# Side-chain replacements in a nanobody against a putative acetyltransferase

The target is a putative bacterial acetyltransferase, or possibly one domain of it.

Target sequence: MRRTVRILLDDPSDPEVAGFLEEHLADVERTSPPDSRHALDIAGLLRPDITFWTARAGAELLGCGALKELDHRHGEIKSMRSSQRHARTGVATRLLRHLIDTARERGYHRLSLETGSAEFFRPARALYLKHGFEHCAPFGDYAQDPNSVYMTLVL

Its site combines a short helix and the loop that follows it with a strand and an acidic loop near the N-terminus. The binder is a nanobody (VHH).

Starting sequence: EVQLVESGGGVVQPGGSLRLSCAASGFTISDYNMYWYRQAAGIERELIASIYKGIPTWYVDSVKGRFTISRDNSENTMYLQMNSLRAEDTGLYYCTAKRFSKGGDRTTLTLYWGQGTLVTVSS

Predicted structure:
């Protein structure tokens, strides 16, 4: 019997959460050149325009994701991560649906993201495509980068 | 009721100093992530400094080394010490507060804002 996965607001500076995020940042550092790294560190996740959630089963941390308000009509997905130990639990899908629903509730017209072009990021790209995201030009302060893929969803 | 009241702005010559205060009421500042923003005429507001317990203070590069954010929990007041002021520091300065609610499922982005205090750096 599977425990219920709950997606809740959380504090990225909590030691357990910070440890989970540091593992994610290390993975990005191994797979992306420094100039192409766009994942937020913990200080970045504490910025006022960021909302941060974790996905948990009971106390067990399964994943996280964040939403940055670019302007009143446009949000950006940041820091999407699910635990490798809990692959196949549907956590990434649950987090992504939560972020999309939140963007709609906030009245955003568009939800965008940056992810990597490397093989490491292929599952993430596939997940976004499955949910109706399409490739797009760089948005906001991003520039063209062969190591980055930009995707967007009209809400 | 949550309120944030900025004070300490004024007119100062380049190279001068000012100390801004942000007095909070209706909540305890030690439980909140606290920020300073500034807004120059015709420009979107800019996050310039932040303070939260357990995390090093953060500054935007343009003020690093010149500005110091601090707080006095007993007075429930946050401060911004501004030294070596430049003309480009002219603007309206706001303090803000963001509450983290662990375990909640709230989806609304919630920030509390003060009304701002004006800093003018001119010769």

Numbering runs sequentially along each chain, without an antibody scheme. The target's helix spans Ile42 to Leu46 and leads into Arg47 and Pro48, while its acidic loop carries Asp10, Asp11 and Asp14. All structures and outcomes come from computer prediction, and none was measured in a laboratory. Each trial is made on, and compared with, the best design so far, called the working design.

Trial 1. Y35V, in CDR1, is predicted to be damaging, so the starting sequence remains the working design. The binder's Tyr35 lies against target Leu46, Arg47 and Pro48 and donates a hydrogen bond to the Leu46 backbone. Valine is probably too short to cover this surface, although the variant cannot be placed reliably enough to read its contacts.

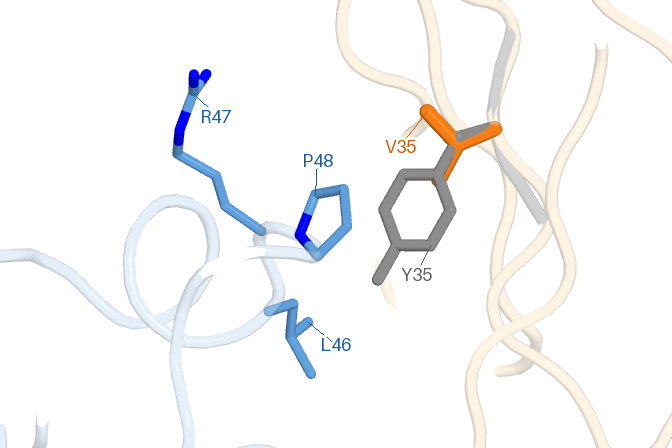
Y35V overlaid on the earlier pose, with the old side chain gray, the new one orange, and target Leu46, Arg47 and Pro48 blue. In every panel, a dashed line is a polar contact in that particular model; some don't hold up in repeat predictions, and the text doesn't count them.

Trial 2. G103L, in CDR3, is predicted to be tolerated, but it is not kept. The backbone hydrogen bonds from binder Gly103 and Gly104 to target Leu9 disappear as the pose shifts, and the leucine finds no lasting partner. New contacts may compensate, including a salt bridge between binder Asp105 and target Arg6.

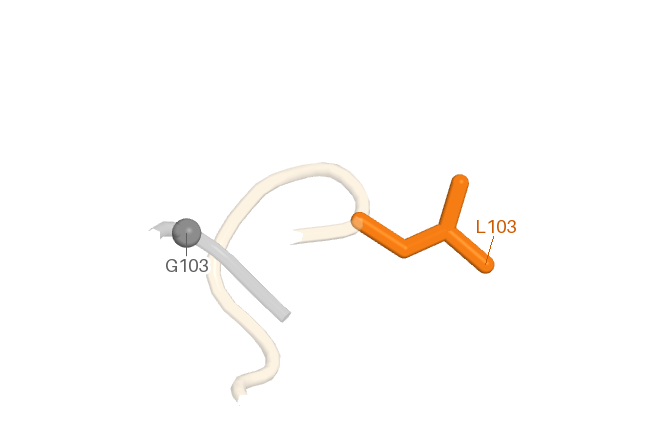
G103L, with the old binder overlaid on the new pose and no target residue near enough to draw.

Trial 3. N33M, in CDR1, leaves the score about level, and asparagine stays. The binder's Asn33 forms a hydrogen bond to the backbone of target Leu46, which a methionine side chain cannot donate. That bond may be dispensable, but the variant's placement is too uncertain to show what methionine does instead.

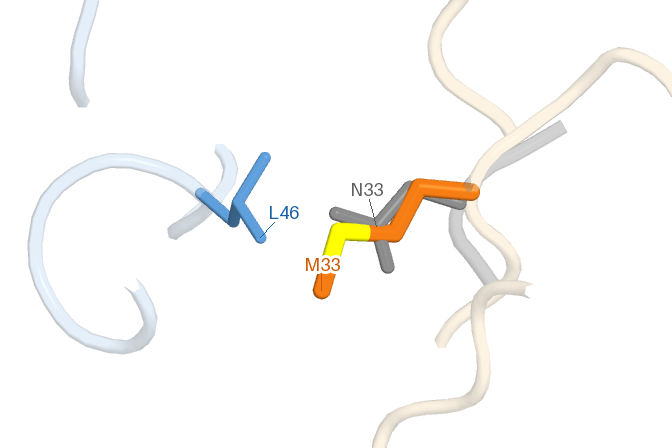
N33M beside target Leu46.

Trial 4. With R106M, in CDR3, predicted affinity is essentially unchanged, and the working design keeps arginine. Both side chains rest against target Leu9, suggesting that this contact uses the hydrocarbon part of arginine more than its charge. Elsewhere, the binder gains some packing on the acidic loop and loses hydrogen bonds to the target's backbone.

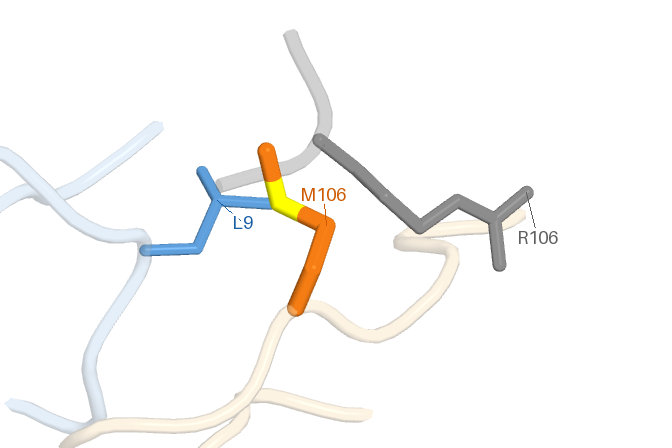
R106M beside target Leu9, with the old binder overlaid on the new pose.

Trial 5. The CDR3 replacement G104A is neutral by the score and is not carried forward. Alanine preserves glycine's backbone hydrogen bond with target Leu9. Such bonds need no particular side chain, provided the loop can hold its shape, and here there seems to be room for a methyl group.

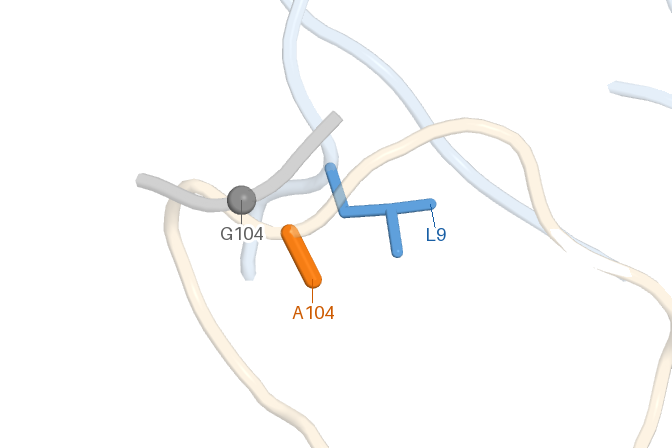
G104A next to target Leu9.

Trial 6. Y35F is expected to enhance affinity and enters the working design. Removing the hydroxyl removes the hydrogen bond to the backbone of target Leu46, and packing on that residue also lapses, while the ring stays against target Arg47 and Pro48. The ring therefore appears to be the useful part. A buried hydroxyl must shed its water, and its hydrogen bond may not repay that cost here.

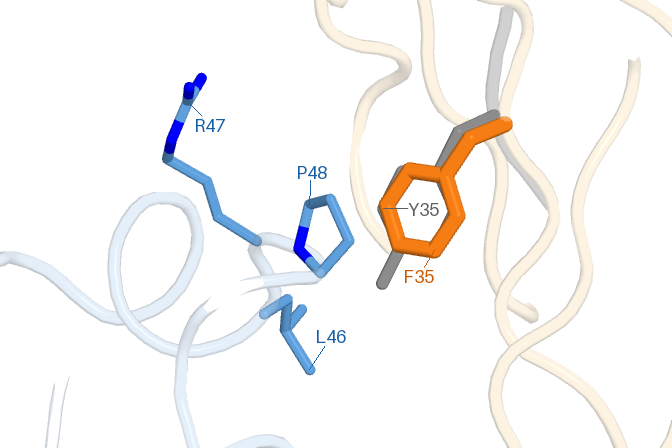
Y35F with target Leu46, Arg47 and Pro48.

Trial 7. F35Y together with W58V, in CDR2, is predicted to make little difference, and neither is adopted. Tyrosine regains its bond to the target's Leu46 backbone. At binder position 58, a glancing contact with target Arg47 gives way to an equally faint one with Ala43. Valine might offset the cost of the returning hydroxyl, but these contacts do not establish how.

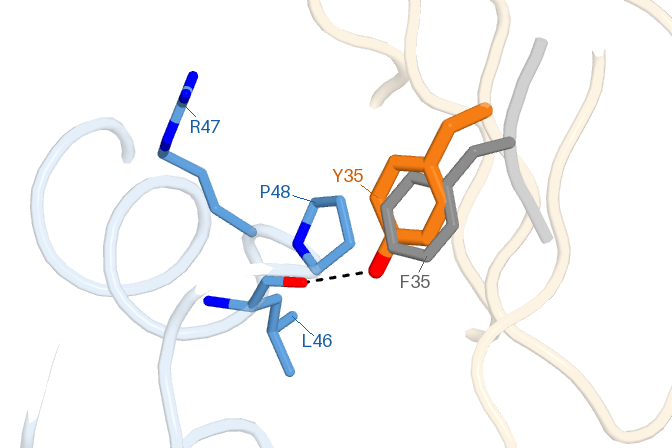
F35Y, one of the paired replacements, with target Leu46, Arg47 and Pro48.

Trial 8. With I55L, in CDR2, the modelled interface improves greatly, and this variant becomes the working design. Isoleucine touches target Ser13 and Leu46, whereas leucine settles against Ala43 on the helix as the pose shifts. Binder Tyr52 trades its hydrogen bond to target Asp11 for one to the Ala43 backbone, and binder Lys98 takes over from Asn33 in bonding to the target's Leu46 backbone. Leucine and isoleucine differ only in where they branch, so the gain plausibly comes from a shape that seats the binder better on the helix.

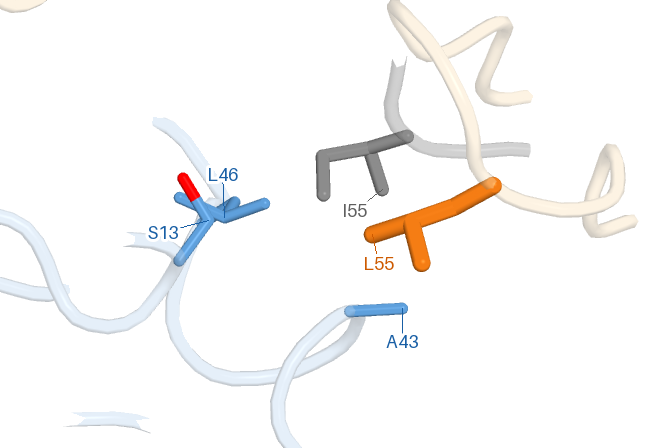
I55L among target Ser13, Ala43 and Leu46.

Trial 9. F35Y, now on its own, is far inferior by the score, so phenylalanine stays. Tyrosine again forms a hydrogen bond to the backbone of target Leu46, but it loses the packing that phenylalanine has with that residue in the current pose. As in trial 6, a plain ring seems to suit this spot better than a ring with an added hydrogen bond.

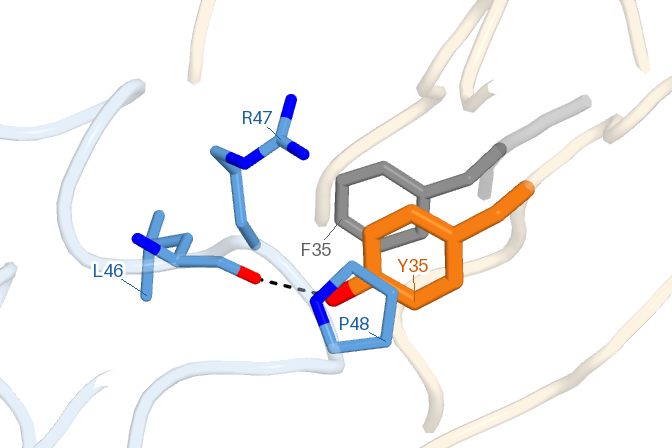
F35Y against target Leu46, Arg47 and Pro48.

Trial 10. F100N, in CDR3, is expected to reduce affinity sharply and is discarded. The binder's Phe100 lies across the target from Leu9 through Pro12 and also reaches Leu46, linking both parts of the site. Asparagine forms hydrogen bonds to target Asp11 and Ser13 but packs only against Asp11. The pose moves, and binder Lys98 loses its hold on target Leu46. The new polar contacts apparently cannot replace a broad aromatic surface.

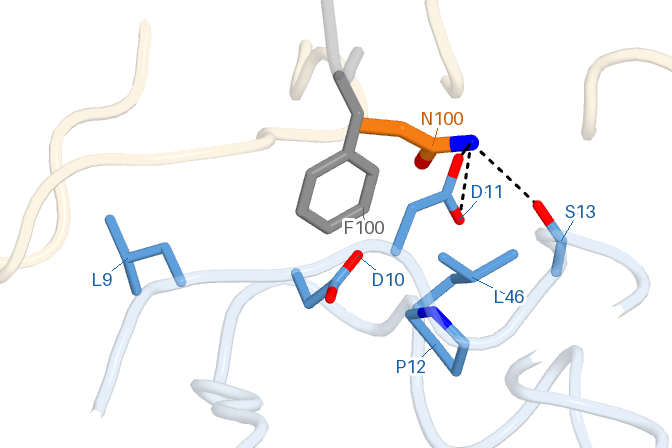
F100N with target Leu9 through Ser13 and Leu46.

Trial 11. When F35Y is combined with R106H, the modelled interface deteriorates severely, and both are dropped. Tyrosine makes its usual bond to the target's Leu46 backbone. Histidine removes the close approach of binder Arg106 to the similarly charged target Arg6, but only grazes target Leu9 and Trp53 in a shifted pose. Since F35Y alone is already very costly, the share due to histidine is unknown.

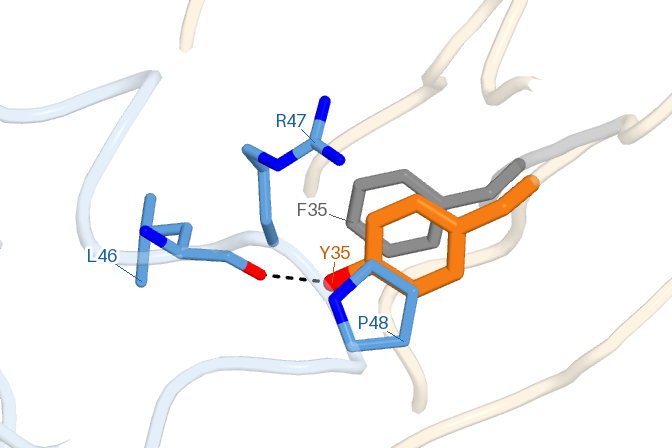
F35Y from this pair, beside target Leu46, Arg47 and Pro48.

Trial 12. N33I is predicted to be highly damaging, and asparagine is retained. The binder's Asn33 now only brushes target Leu46, while isoleucine packs against it. However, the pose shifts, and binder Tyr52 leaves target Ala43 to return to Asp11. The branched side chain may gain its local contact at the expense of the arrangement reached in trial 8. The tolerated methionine was tried before that arrangement arose.

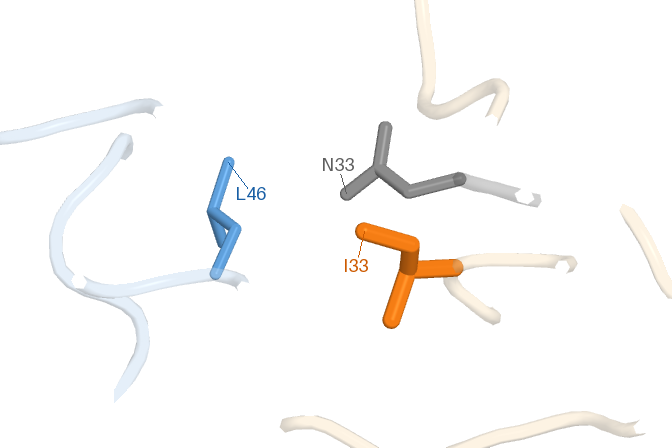
N33I next to target Leu46.

Trial 13. R106Y is far inferior to the working design by the score and is set aside. It removes a positive charge near target Arg6, which might seem helpful, yet tyrosine makes only faint contact with target Leu9. Packing is also lost between binder Leu55 and target Ala43, and between binder Lys98 and target Leu46. Given that methionine was tolerated in the earlier pose, these indirect losses may matter more than the charge.

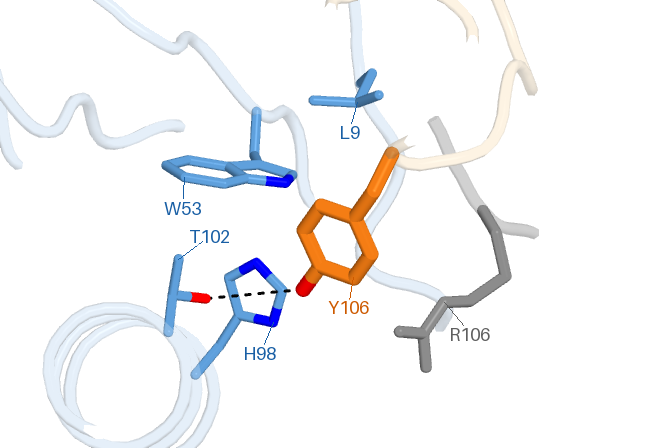
R106Y with target Leu9, Trp53, His98 and Thr102, the old binder overlaid on the new pose.

Trial 14. Together, the CDR3 replacements K98W and T107W are expected to reduce affinity greatly, and neither is kept. The binder's Lys98 donates hydrogen bonds to the backbone of target Leu46, Arg47 and Ile50, where tryptophan offers only packing. Binder Trp107 keeps threonine's contacts with target Leu9 and Asp10, adding a hydrogen bond to Asp10 and contact with Asp11. Losing the lysine's bonds is a plausible cause, but the pair does not separate the two effects.

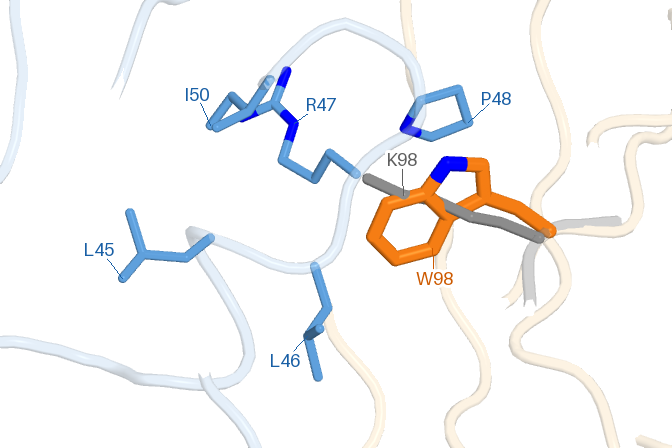
K98W with target Leu45, Leu46, Arg47, Pro48 and Ile50.

Trial 15. The modelled interface deteriorates with K102Y, in CDR3, so lysine remains. The binder's Lys102 forms salt bridges with target Asp10 and Asp14, whereas tyrosine merely skims Asp11 and Asp14. A flexible, positively charged side chain probably complements this cluster of carboxylates better than a neutral ring does.

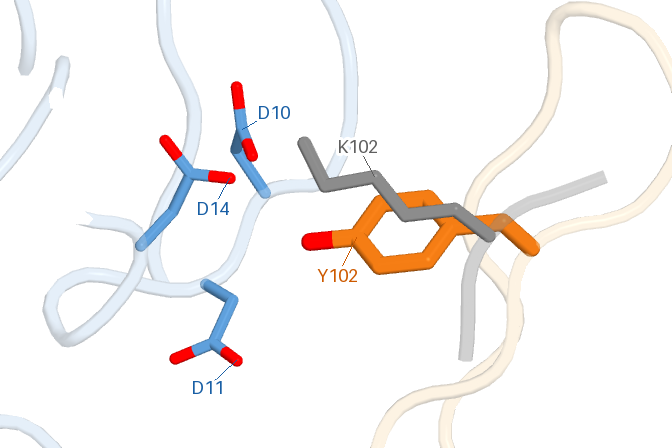
K102Y facing target Asp10, Asp11 and Asp14.

Trial 16. Pairing D31S in CDR1 with T110Y in CDR3 is predicted to be advantageous, and both join the working design. Neither position contacts the target consistently, before or after. Elsewhere, binder Thr96 gains packing against target Pro48, and binder Lys102 against target Asp14. An effect on loop shape or overall charge is possible, but the contacts do not explain the gain, and neither replacement can be credited alone.

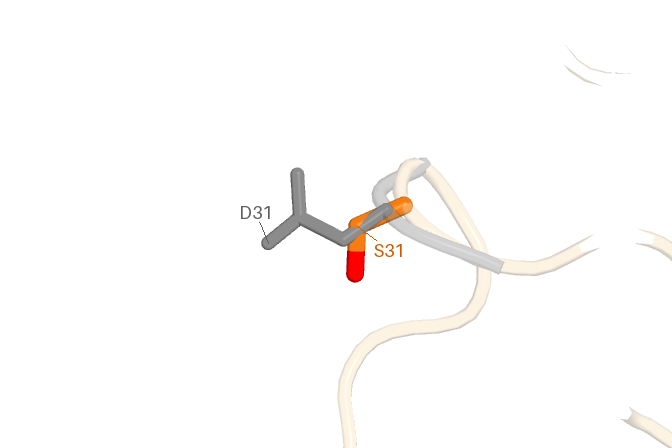
D31S, with no target residue close enough to be shown.

Trial 17. W58V by itself is predicted to be tolerated without a clear gain, so tryptophan stays. The binder's Trp58 has no persistent partner on the target, and valine only just reaches target Leu40 and Ala43. Such a large change in size with so little effect suggests a position at the margin of the interface.

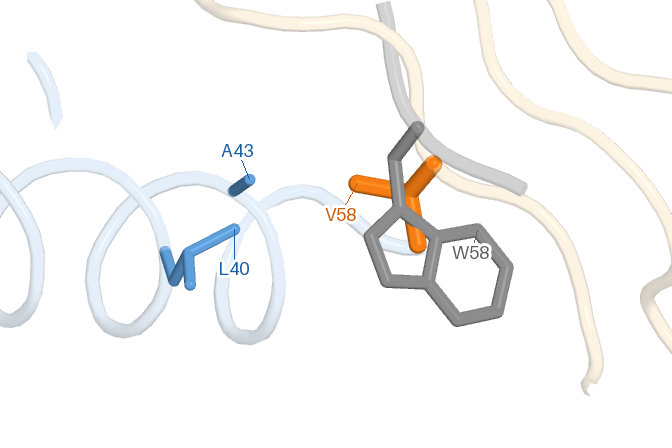
W58V near target Leu40 and Ala43.

The best design overall is the one from trial 16, which carries D31S, Y35F, I55L and T110Y. It is far superior to the starting design by the score, and its interface is predicted with confidence.

Final sequence: EVQLVESGGGVVQPGGSLRLSCAASGFTISSYNMFWYRQAAGIERELIASIYKGLPTWYVDSVKGRFTISRDNSENTMYLQMNSLRAEDTGLYYCTAKRFSKGGDRTTLYLYWGQGTLVTVSS

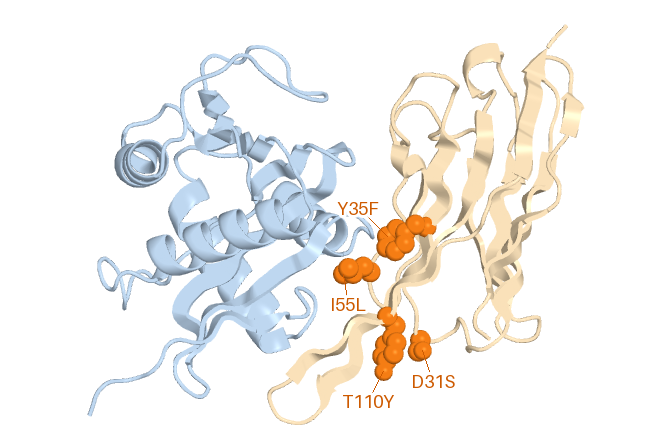
The whole final complex, with the target pale blue, the binder pale orange and the side chains that differ from the start as orange spheres.

For the target's helix and the loop after it, the predictions favor close nonpolar packing supported by hydrogen bonds to exposed backbone. Binder position 35 does best with phenylalanine against target Leu46, Arg47 and Pro48. Position 55 does better with leucine than isoleucine, joining binder Tyr52 at target Ala43. The amine of binder Lys98 bonds to the target's backbone and appears worth keeping, although it was replaced only as part of a pair.

At the acidic loop, the predictions favor an aromatic ring at binder position 100 and a positive charge at 102. Binder Ser31 and Tyr110 are favored together despite having no stable target contact. Position 58 accepts valine, and positions 103 and 104 accepted larger residues in the starting design.

The models argue against a small side chain or a tyrosine hydroxyl at binder position 35, a small polar residue at 100, and a neutral ring at 102. With binder Leu55 in place, they also disfavor isoleucine at 33 and tyrosine at 106. A replacement that adds a contact or relieves a charge repulsion can still lower predicted affinity, so it should also be judged by whether the binder keeps its fit against target Ala43 and Leu46.